# Side-chain swaps in an antibody against a Nitrosomonadaceae toxin

The target is a toxin from Nitrosomonadaceae bacteria, possibly just one domain of it. The site spans helices, strands and loops, with hydrophobic side chains lying among charged ones.

Target sequence: MPAIYKRPLAQEDLIEIWEYIAADSIDRADAFIDIVDDKLRTLATQPGMGRTRDELMAELHSFPVGRYILFYELVTDGIALVRVLHSARDIPAQFAGE

Starting antibody Fv: VH: QVQLLESGAVLARPGTSVKISCKASGFRLRFAIMHWVKQRPGQGLEWIGGNFPGRDEVMYDPKFQGRVTITADTSTSTVFMELSSLRSEDTAVYYCARELLFLIDYWGQGTLVTVSS VL: DIQMTQSPSSLSASVGDRVTITCKASQDIDKYLSWYQQKPEKAPKSLIYYANKLDDGVPSRFSGSGSGTDYTLTISSLQPEDFATYYCLQIYNFPLTFGGGTKVEIK

Predicted complex (target, then binder):
Amino acid sequence: MPAIYKRPLAQEDLIEIWEYIAADSIDRADAFIDIVDDKLRTLATQPGMGRTRDELMAELHSFPVGRYILFYELVTDGIALVRVLHSARDIPAQFAGE
Amino acid sequence: QVQLLESGAVLARPGTSVKISCKASGFRLRFAIMHWVKQRPGQGLEWIGGNFPGRDEVMYDPKFQGRVTITADTSTSTVFMELSSLRSEDTAVYYCARELLFLIDYWGQGTLVTVSS
Amino acid sequence: DIQMTQSPSSLSASVGDRVTITCKASQDIDKYLSWYQQKPEKAPKSLIYYANKLDDGVPSRFSGSGSGTDYTLTISSLQPEDFATYYCLQIYNFPLTFGGGTKVEIK
Repeated sequence: MPAIYKRPLAQEDLIEIWEYIAADSIDRADAFIDIVDDKLRTLATQPGMGRTRDELMAELHSFPVGRYILFYELVTDGIALVRVLHSARDIPAQFAGE
Repeated sequence: QVQLLESGAVLARPGTSVKISCKASGFRLRFAIMHWVKQRPGQGLEWIGGNFPGRDEVMYDPKFQGRVTITADTSTSTVFMELSSLRSEDTAVYYCARELLFLIDYWGQGTLVTVSS
Repeated sequence: DIQMTQSPSSLSASVGDRVTITCKASQDIDKYLSWYQQKPEKAPKSLIYYANKLDDGVPSRFSGSGSGTDYTLTISSLQPEDFATYYCLQIYNFPLTFGGGTKVEIK
């Protein structure tokens, strides 16, 4: 099984999203995390499924999960999740100067 | 708790406009995705459009493009839908609804618009 | 636009029966499919999201299944309060589109 890493900002993104959803439903917040993990497993075996996003950061890829976007990069033994951002946010600003 | 309260029923003449309000409570509208859904008497559900109030972004079904305007006022936690050039087939109940993660989980009570001459 | 074909348009069943309703999408919607129940003169109520996950407070006799283009709502043992019209909705792409609805009548 290819490796799946989560960079610190991605972990913070997931916690923030979980907390936001959990205010209404803990079960749905847990379901979101489970769905993200399932998509990451698929992406780890087929990393080309995502859209290339070199305009945001070199060798970055993106893949949607509902209204959220997973941003990941390829690493030697798998993939690394870089960010998880809501599609309504100013995406380029989240990568500018970072 | 999450509530969506719509404005009252409207009786309108053909060719005029109606503006329906949807007051949200129990969540921050700035971070929400909001939808409007039409249901004619005895008919199914039809999506009109939706918006992302925090980004001032709006999407419409092409069937309503040019006649519908969806707006929001995050300071009053209210979403609006205005439908112009009213026709008899616009007689329907109009729901506002919130989307959270793969689901439209809360619905307003519905606003009946009756278009008659 | 993604078309949702829901069947049957209506059915009659007895209390305790197993009821199955299907929705077919015109393209793969990757489980971005939800189910709603609507009783006369009421707003819709959410039942199922992401094809097979129960919304909070929904009785366990309701279940959802499917992937790709084909999705199913099942009521394992029909109850008198389940008399309603049921709708599927895809939220994969805009415009959002509902199925045509299934009216369930209790005998």

The prefixes H: and L: mark the binder's heavy and light chains, and unprefixed residues belong to the target. Numbering runs sequentially along each chain. All structures and binding effects are computed estimates, untested by experiment. Each mutant is made from the baseline, the best design so far, and compared with it.

## H: leucine 101 to valine

Introducing valine in place of H:Leu101 increases the predicted affinity. Both side chains, in CDR-H3, pack against Ile21, Arg28 and Phe32, although the binder's backbone hydrogen bond to Arg28 disappears. Valine may fit this largely hydrophobic patch more comfortably, but contacts also shift elsewhere, so the cause is uncertain. This mutant becomes the baseline.

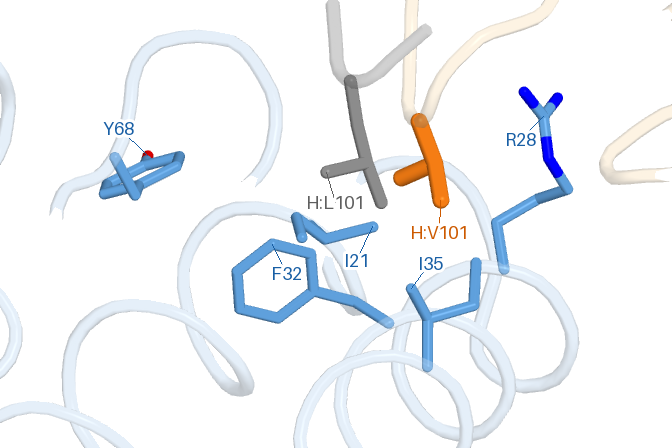
H: leucine 101 to valine, with the old side chain gray, the new one orange, and target residues including Ile21, Arg28 and Phe32 blue. Each close-up shows one of several predicted models, with close polar atoms joined by dashes; the text counts only contacts that most of the models share.

## H: leucine 100 to phenylalanine

The H:Phe100 mutant shows essentially unchanged binding in the model. The ring keeps leucine's contacts with Ile21 and Asp24 and also reaches Tyr20. Elsewhere, H:Glu99 gains a salt bridge to Arg67 while L:Lys31 loses one to Asp38. Gains and losses may cancel here, and leucine stays.

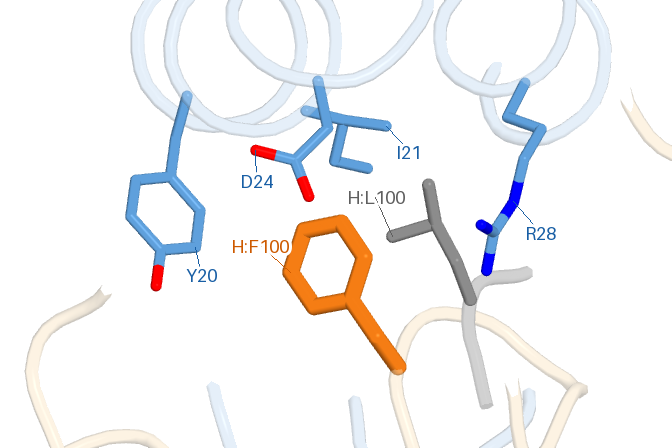
H: leucine 100 to phenylalanine beside Tyr20, Ile21, Asp24 and Arg28.

## L: lysine 53 to histidine

Putting histidine at L:53 keeps the predicted affinity about level. Lysine, in CDR-L2, lies against Ala31 and Ile35 and pairs with Asp34, whereas the shorter, mostly neutral histidine only grazes Ala31. A new salt bridge between H:Glu99 and Arg67 may offset the loss. The baseline stands.

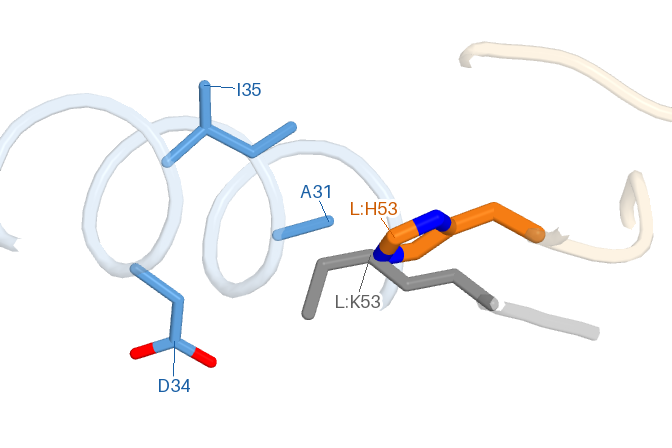
L: lysine 53 to histidine near Ala31, Asp34 and Ile35.

## H: phenylalanine 102 to serine

Computed binding for the H:Ser102 mutant is far weaker. Phenylalanine covers Ile35, Val65 and Gly66, a nonpolar surface that a small, polar serine is poorly suited to fill. The mutant cannot be placed reliably on the target, so its contacts are unknown. The ring is probably an anchor, and it stays.

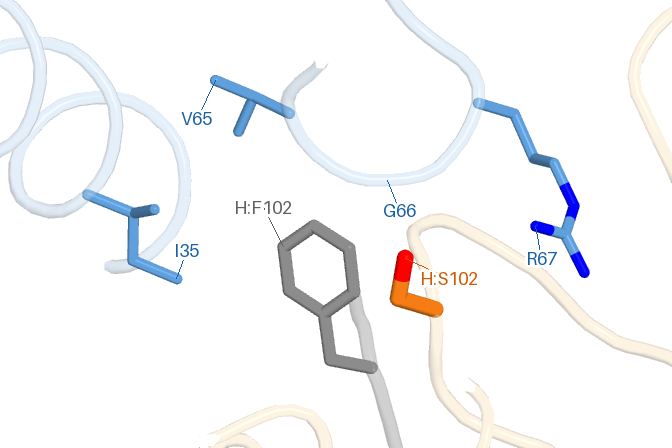
H: phenylalanine 102 to serine with Ile35, Val65, Gly66 and Arg67.

## H: valine 101 to glutamate

With glutamate at H:101, the mutant is expected to bind less strongly than the baseline. It still packs against Ile21 and Phe32, adds Tyr68, and trades packing on Arg28 for a backbone hydrogen bond. Its carboxylate forms no salt bridge, so the likely cost is holding an unpaired charge among hydrophobic groups. Valine remains.

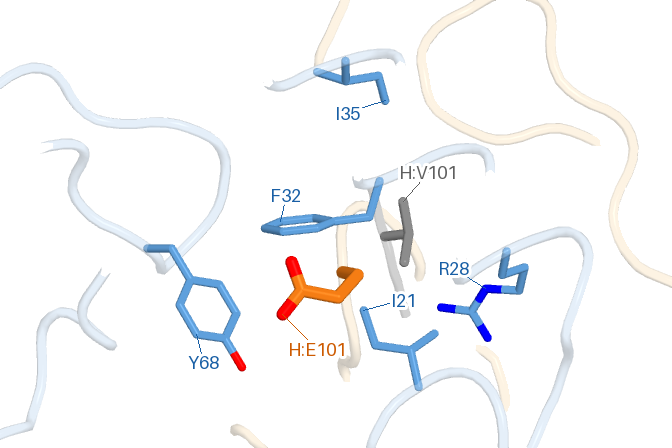
H: valine 101 to glutamate among Ile21, Arg28, Phe32 and Tyr68.

## H: arginine 98 to asparagine

Swapping H:Arg98 for asparagine probably leaves the binder holding on about as tightly, by the model's estimate. The salt bridge to Asp24 goes, and asparagine finds no lasting partner. Either that pair contributes little or other changes, such as H:Glu99 pairing with Arg67, compensate. The swap is not kept.

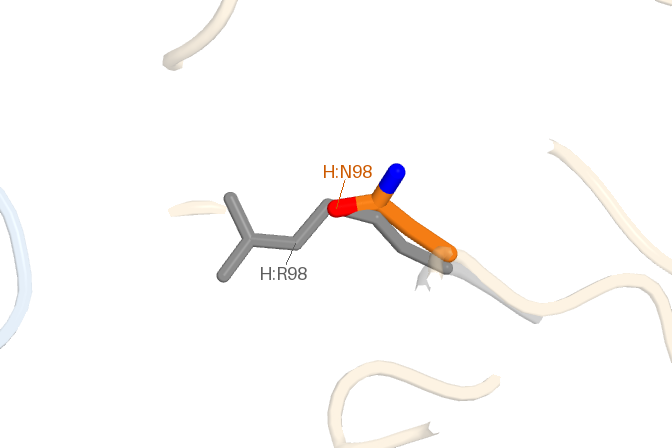
H: arginine 98 to asparagine, with the old binder laid onto the new pose and no target residue near enough to draw.

## H: arginine 55 to lysine

Introducing lysine at H:55 leaves the predicted affinity roughly unchanged. Arginine, in CDR-H2, donates hydrogen bonds to the backbone of Ser87 and Ala88, while lysine keeps only the packing against Ala88. Those bonds seem to add little, perhaps because water can replace them. The baseline keeps arginine.

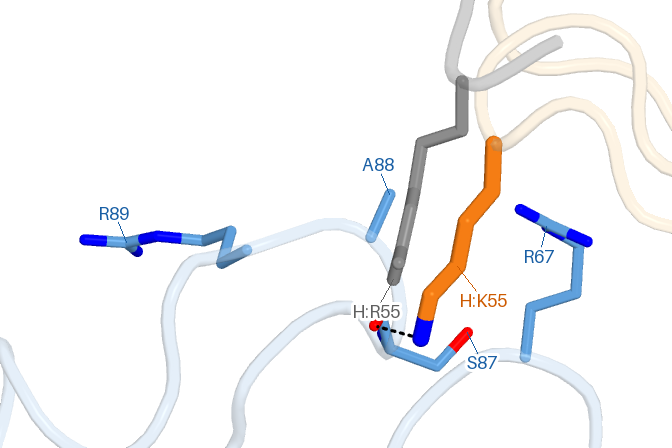
H: arginine 55 to lysine near Ser87, Ala88 and Arg89.

## H: phenylalanine 31 to asparagine

The H:Asn31 mutant shows improved predicted binding. Phenylalanine, in CDR-H1, packs against Tyr20 and hydrogen-bonds to it through the binder's backbone. Asparagine keeps the packing and makes the bond with its side chain instead. A small amide may be a better partner for this tyrosine than a bulky ring. This mutant is the new baseline.

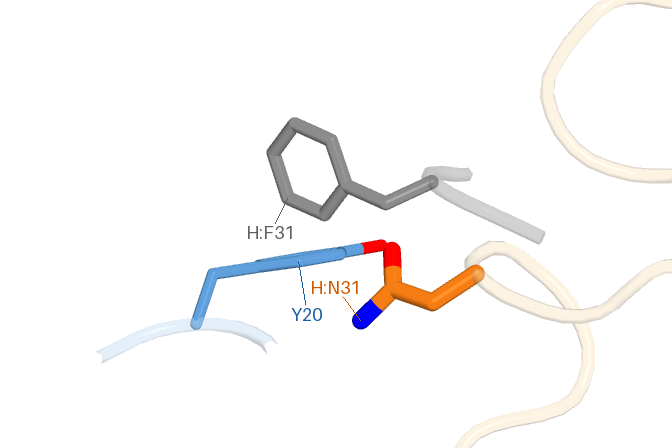
H: phenylalanine 31 to asparagine beside Tyr20.

## L: tyrosine 32 to glutamate

Placing glutamate at L:32 lowers the modeled affinity. Tyrosine, in CDR-L1, rests against Lys39. An acid might seem a natural partner for lysine, but glutamate forms no salt bridge and merely brushes Gly66. H:Leu100 and H:Val101 also lose their packing on Arg28, and H:Asn31 its hydrogen bond. The ring apparently helps seat the binder, and it is retained.

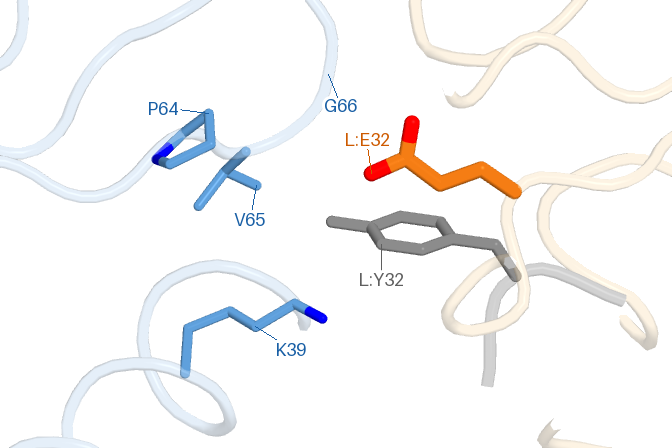
L: tyrosine 32 to glutamate near Lys39, Pro64, Val65 and Gly66.

## L: lysine 53 to tyrosine

For the L:Tyr53 mutant, the computed result is weaker binding. Tyrosine preserves the packing on Ala31 and Ile35 but gives up the salt bridge to Asp34. Histidine lost that bridge without a clear penalty on the earlier baseline, so other losses may matter: H:Asn31 no longer hydrogen-bonds to Tyr20, and H:Leu100 leaves Arg28. Lysine stays.

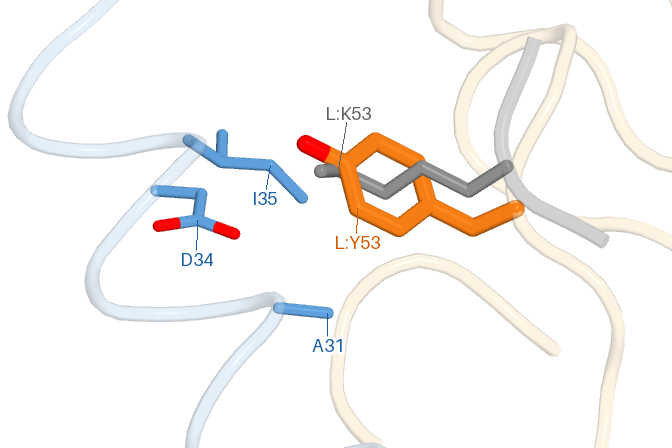
L: lysine 53 to tyrosine with Ala31, Asp34 and Ile35.

## H: leucine 100 to phenylalanine, alongside H:Asn31

On this baseline, the H:Phe100 mutant is predicted to bind less strongly. The ring again reaches Tyr20, but now H:Asn31 loses both its packing and its hydrogen bond there. The two side chains plausibly compete for Tyr20, which would explain why the same swap was neutral before. Leucine is kept.

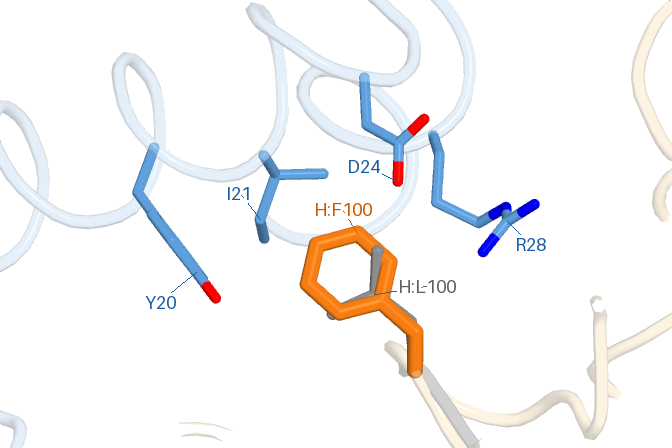
H: leucine 100 to phenylalanine near Tyr20, Ile21, Asp24 and Arg28, with the old binder laid onto the new pose.

## H: leucine 103 to valine

Valine at H:103 is expected to leave the binder holding the target less tightly. Both leucine and valine make only glancing contact with Arg28, so the contacts do not explain the drop. An effect on the shape of CDR-H3 is one possibility. The swap is dropped.

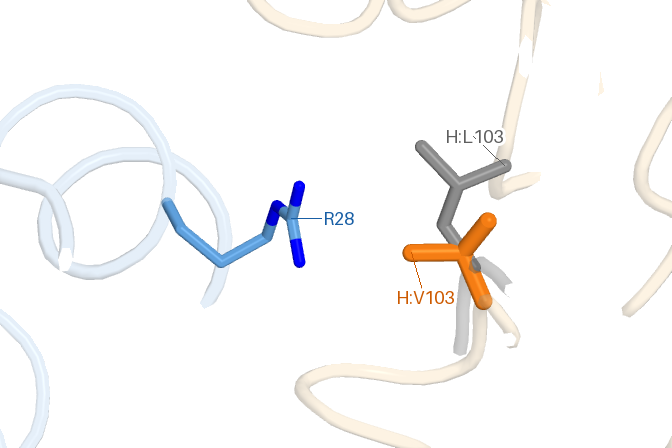
H: leucine 103 to valine near Arg28.

## H: phenylalanine 102 to tyrosine

Introducing tyrosine at H:102 sharply decreases the predicted affinity. The ring still covers Ile35, Val65 and Gly66, and the mutant even gains hydrogen bonds to the backbone of the last two, though H:Asn31 loses its bond to Tyr20. Burying the hydroxyl may cost more than those bonds repay. Together with serine, this suggests a need for both bulk and a nonpolar surface, so phenylalanine remains.

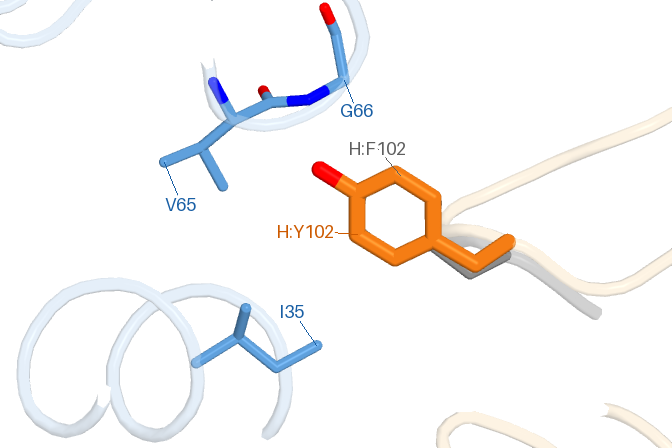
H: phenylalanine 102 to tyrosine against Ile35, Val65 and Gly66.

## H: phenylalanine 27 to arginine

The H:Arg27 mutant shows about the same computed binding. Phenylalanine, in CDR-H1, hardly reaches Asp24. Arginine forms a salt bridge with it, packs along Tyr20 and Ala23, and hydrogen-bonds to the backbone of Tyr20. However, the binder shifts on the target, losing the H:Asn31 hydrogen bond and the packing of H:Leu100 and H:Val101 on Arg28. The exchange appears even, and the baseline stands.

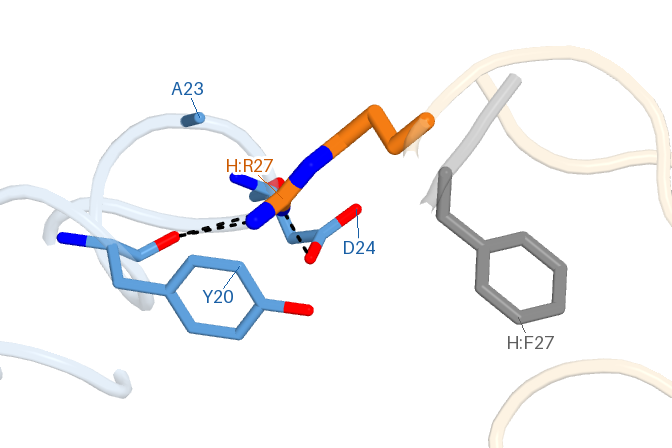
H: phenylalanine 27 to arginine near Tyr20, Ala23 and Asp24, with the old binder laid onto the new pose.

## H: arginine 55 to lysine, alongside H:Asn31

Lysine at H:55 again keeps the predicted affinity about level. In this baseline arginine packs against His86 and Ala88, while lysine touches only Ala88. The position seems to accept either long, basic side chain, and arginine stays.

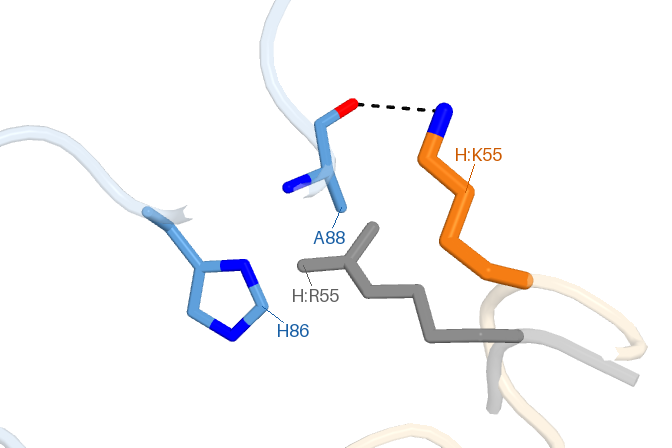
H: arginine 55 to lysine beside His86 and Ala88.

## H: leucine 100 to valine

Computed binding for the H:Val100 mutant is much weaker. Leucine spans Ile21, Asp24 and Arg28, but valine has only faint contact with Arg28. It is probably too short to cover this surface, even though the same swap is favored next door at H:101. Leucine is retained.

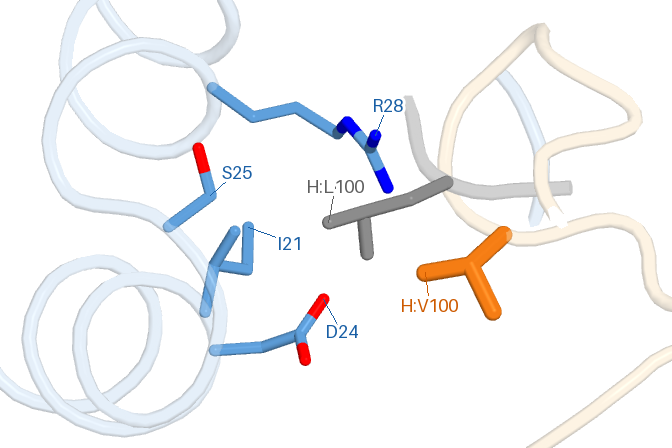
H: leucine 100 to valine with Ile21, Asp24, Ser25 and Arg28.

## The resulting design

The best design carries two heavy-chain swaps, leucine 101 to valine and phenylalanine 31 to asparagine. It is predicted to bind better than the starting antibody, with moderate confidence in the modeled interface.

Final sequences: VH: QVQLLESGAVLARPGTSVKISCKASGFRLRNAIMHWVKQRPGQGLEWIGGNFPGRDEVMYDPKFQGRVTITADTSTSTVFMELSSLRSEDTAVYYCARELVFLIDYWGQGTLVTVSS VL: DIQMTQSPSSLSASVGDRVTITCKASQDIDKYLSWYQQKPEKAPKSLIYYANKLDDGVPSRFSGSGSGTDYTLTISSLQPEDFATYYCLQIYNFPLTFGGGTKVEIK

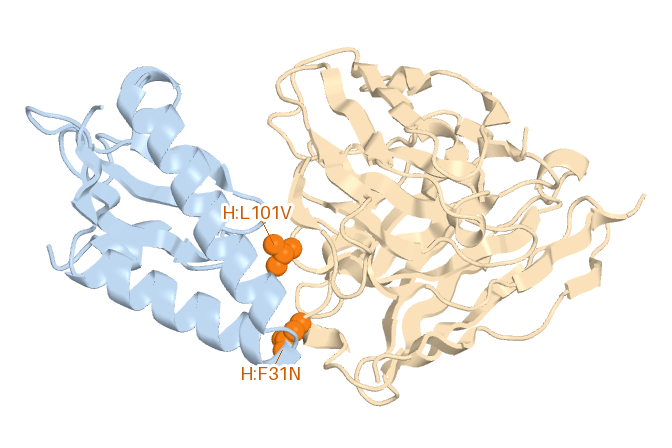
The final complex, with the target pale blue, the binder pale orange and the swapped side chains as orange spheres.

## What this target wants from a binder

The predictions favor a precisely sized hydrophobic stretch in CDR-H3: leucine at H:100 across Ile21, Asp24 and Arg28, valine at H:101 against Ile21 and Phe32, and phenylalanine at H:102 over Ile35, Val65 and Gly66. Leucine is also preferred to valine at H:103, for unclear reasons.

Around this core, they favor asparagine at H:31 with free access to Tyr20, tyrosine at L:32 against Lys39, and lysine or perhaps histidine at L:53. The tested swaps at H:27, H:55 and H:98 make little predicted difference despite gaining or losing polar contacts.

The changes to avoid, on these predictions, are above all a polar group at H:102 and a shorter side chain at H:100. Glutamate at H:101 or L:32, tyrosine at L:53, and a ring at H:100 alongside H:Asn31 are also disfavored.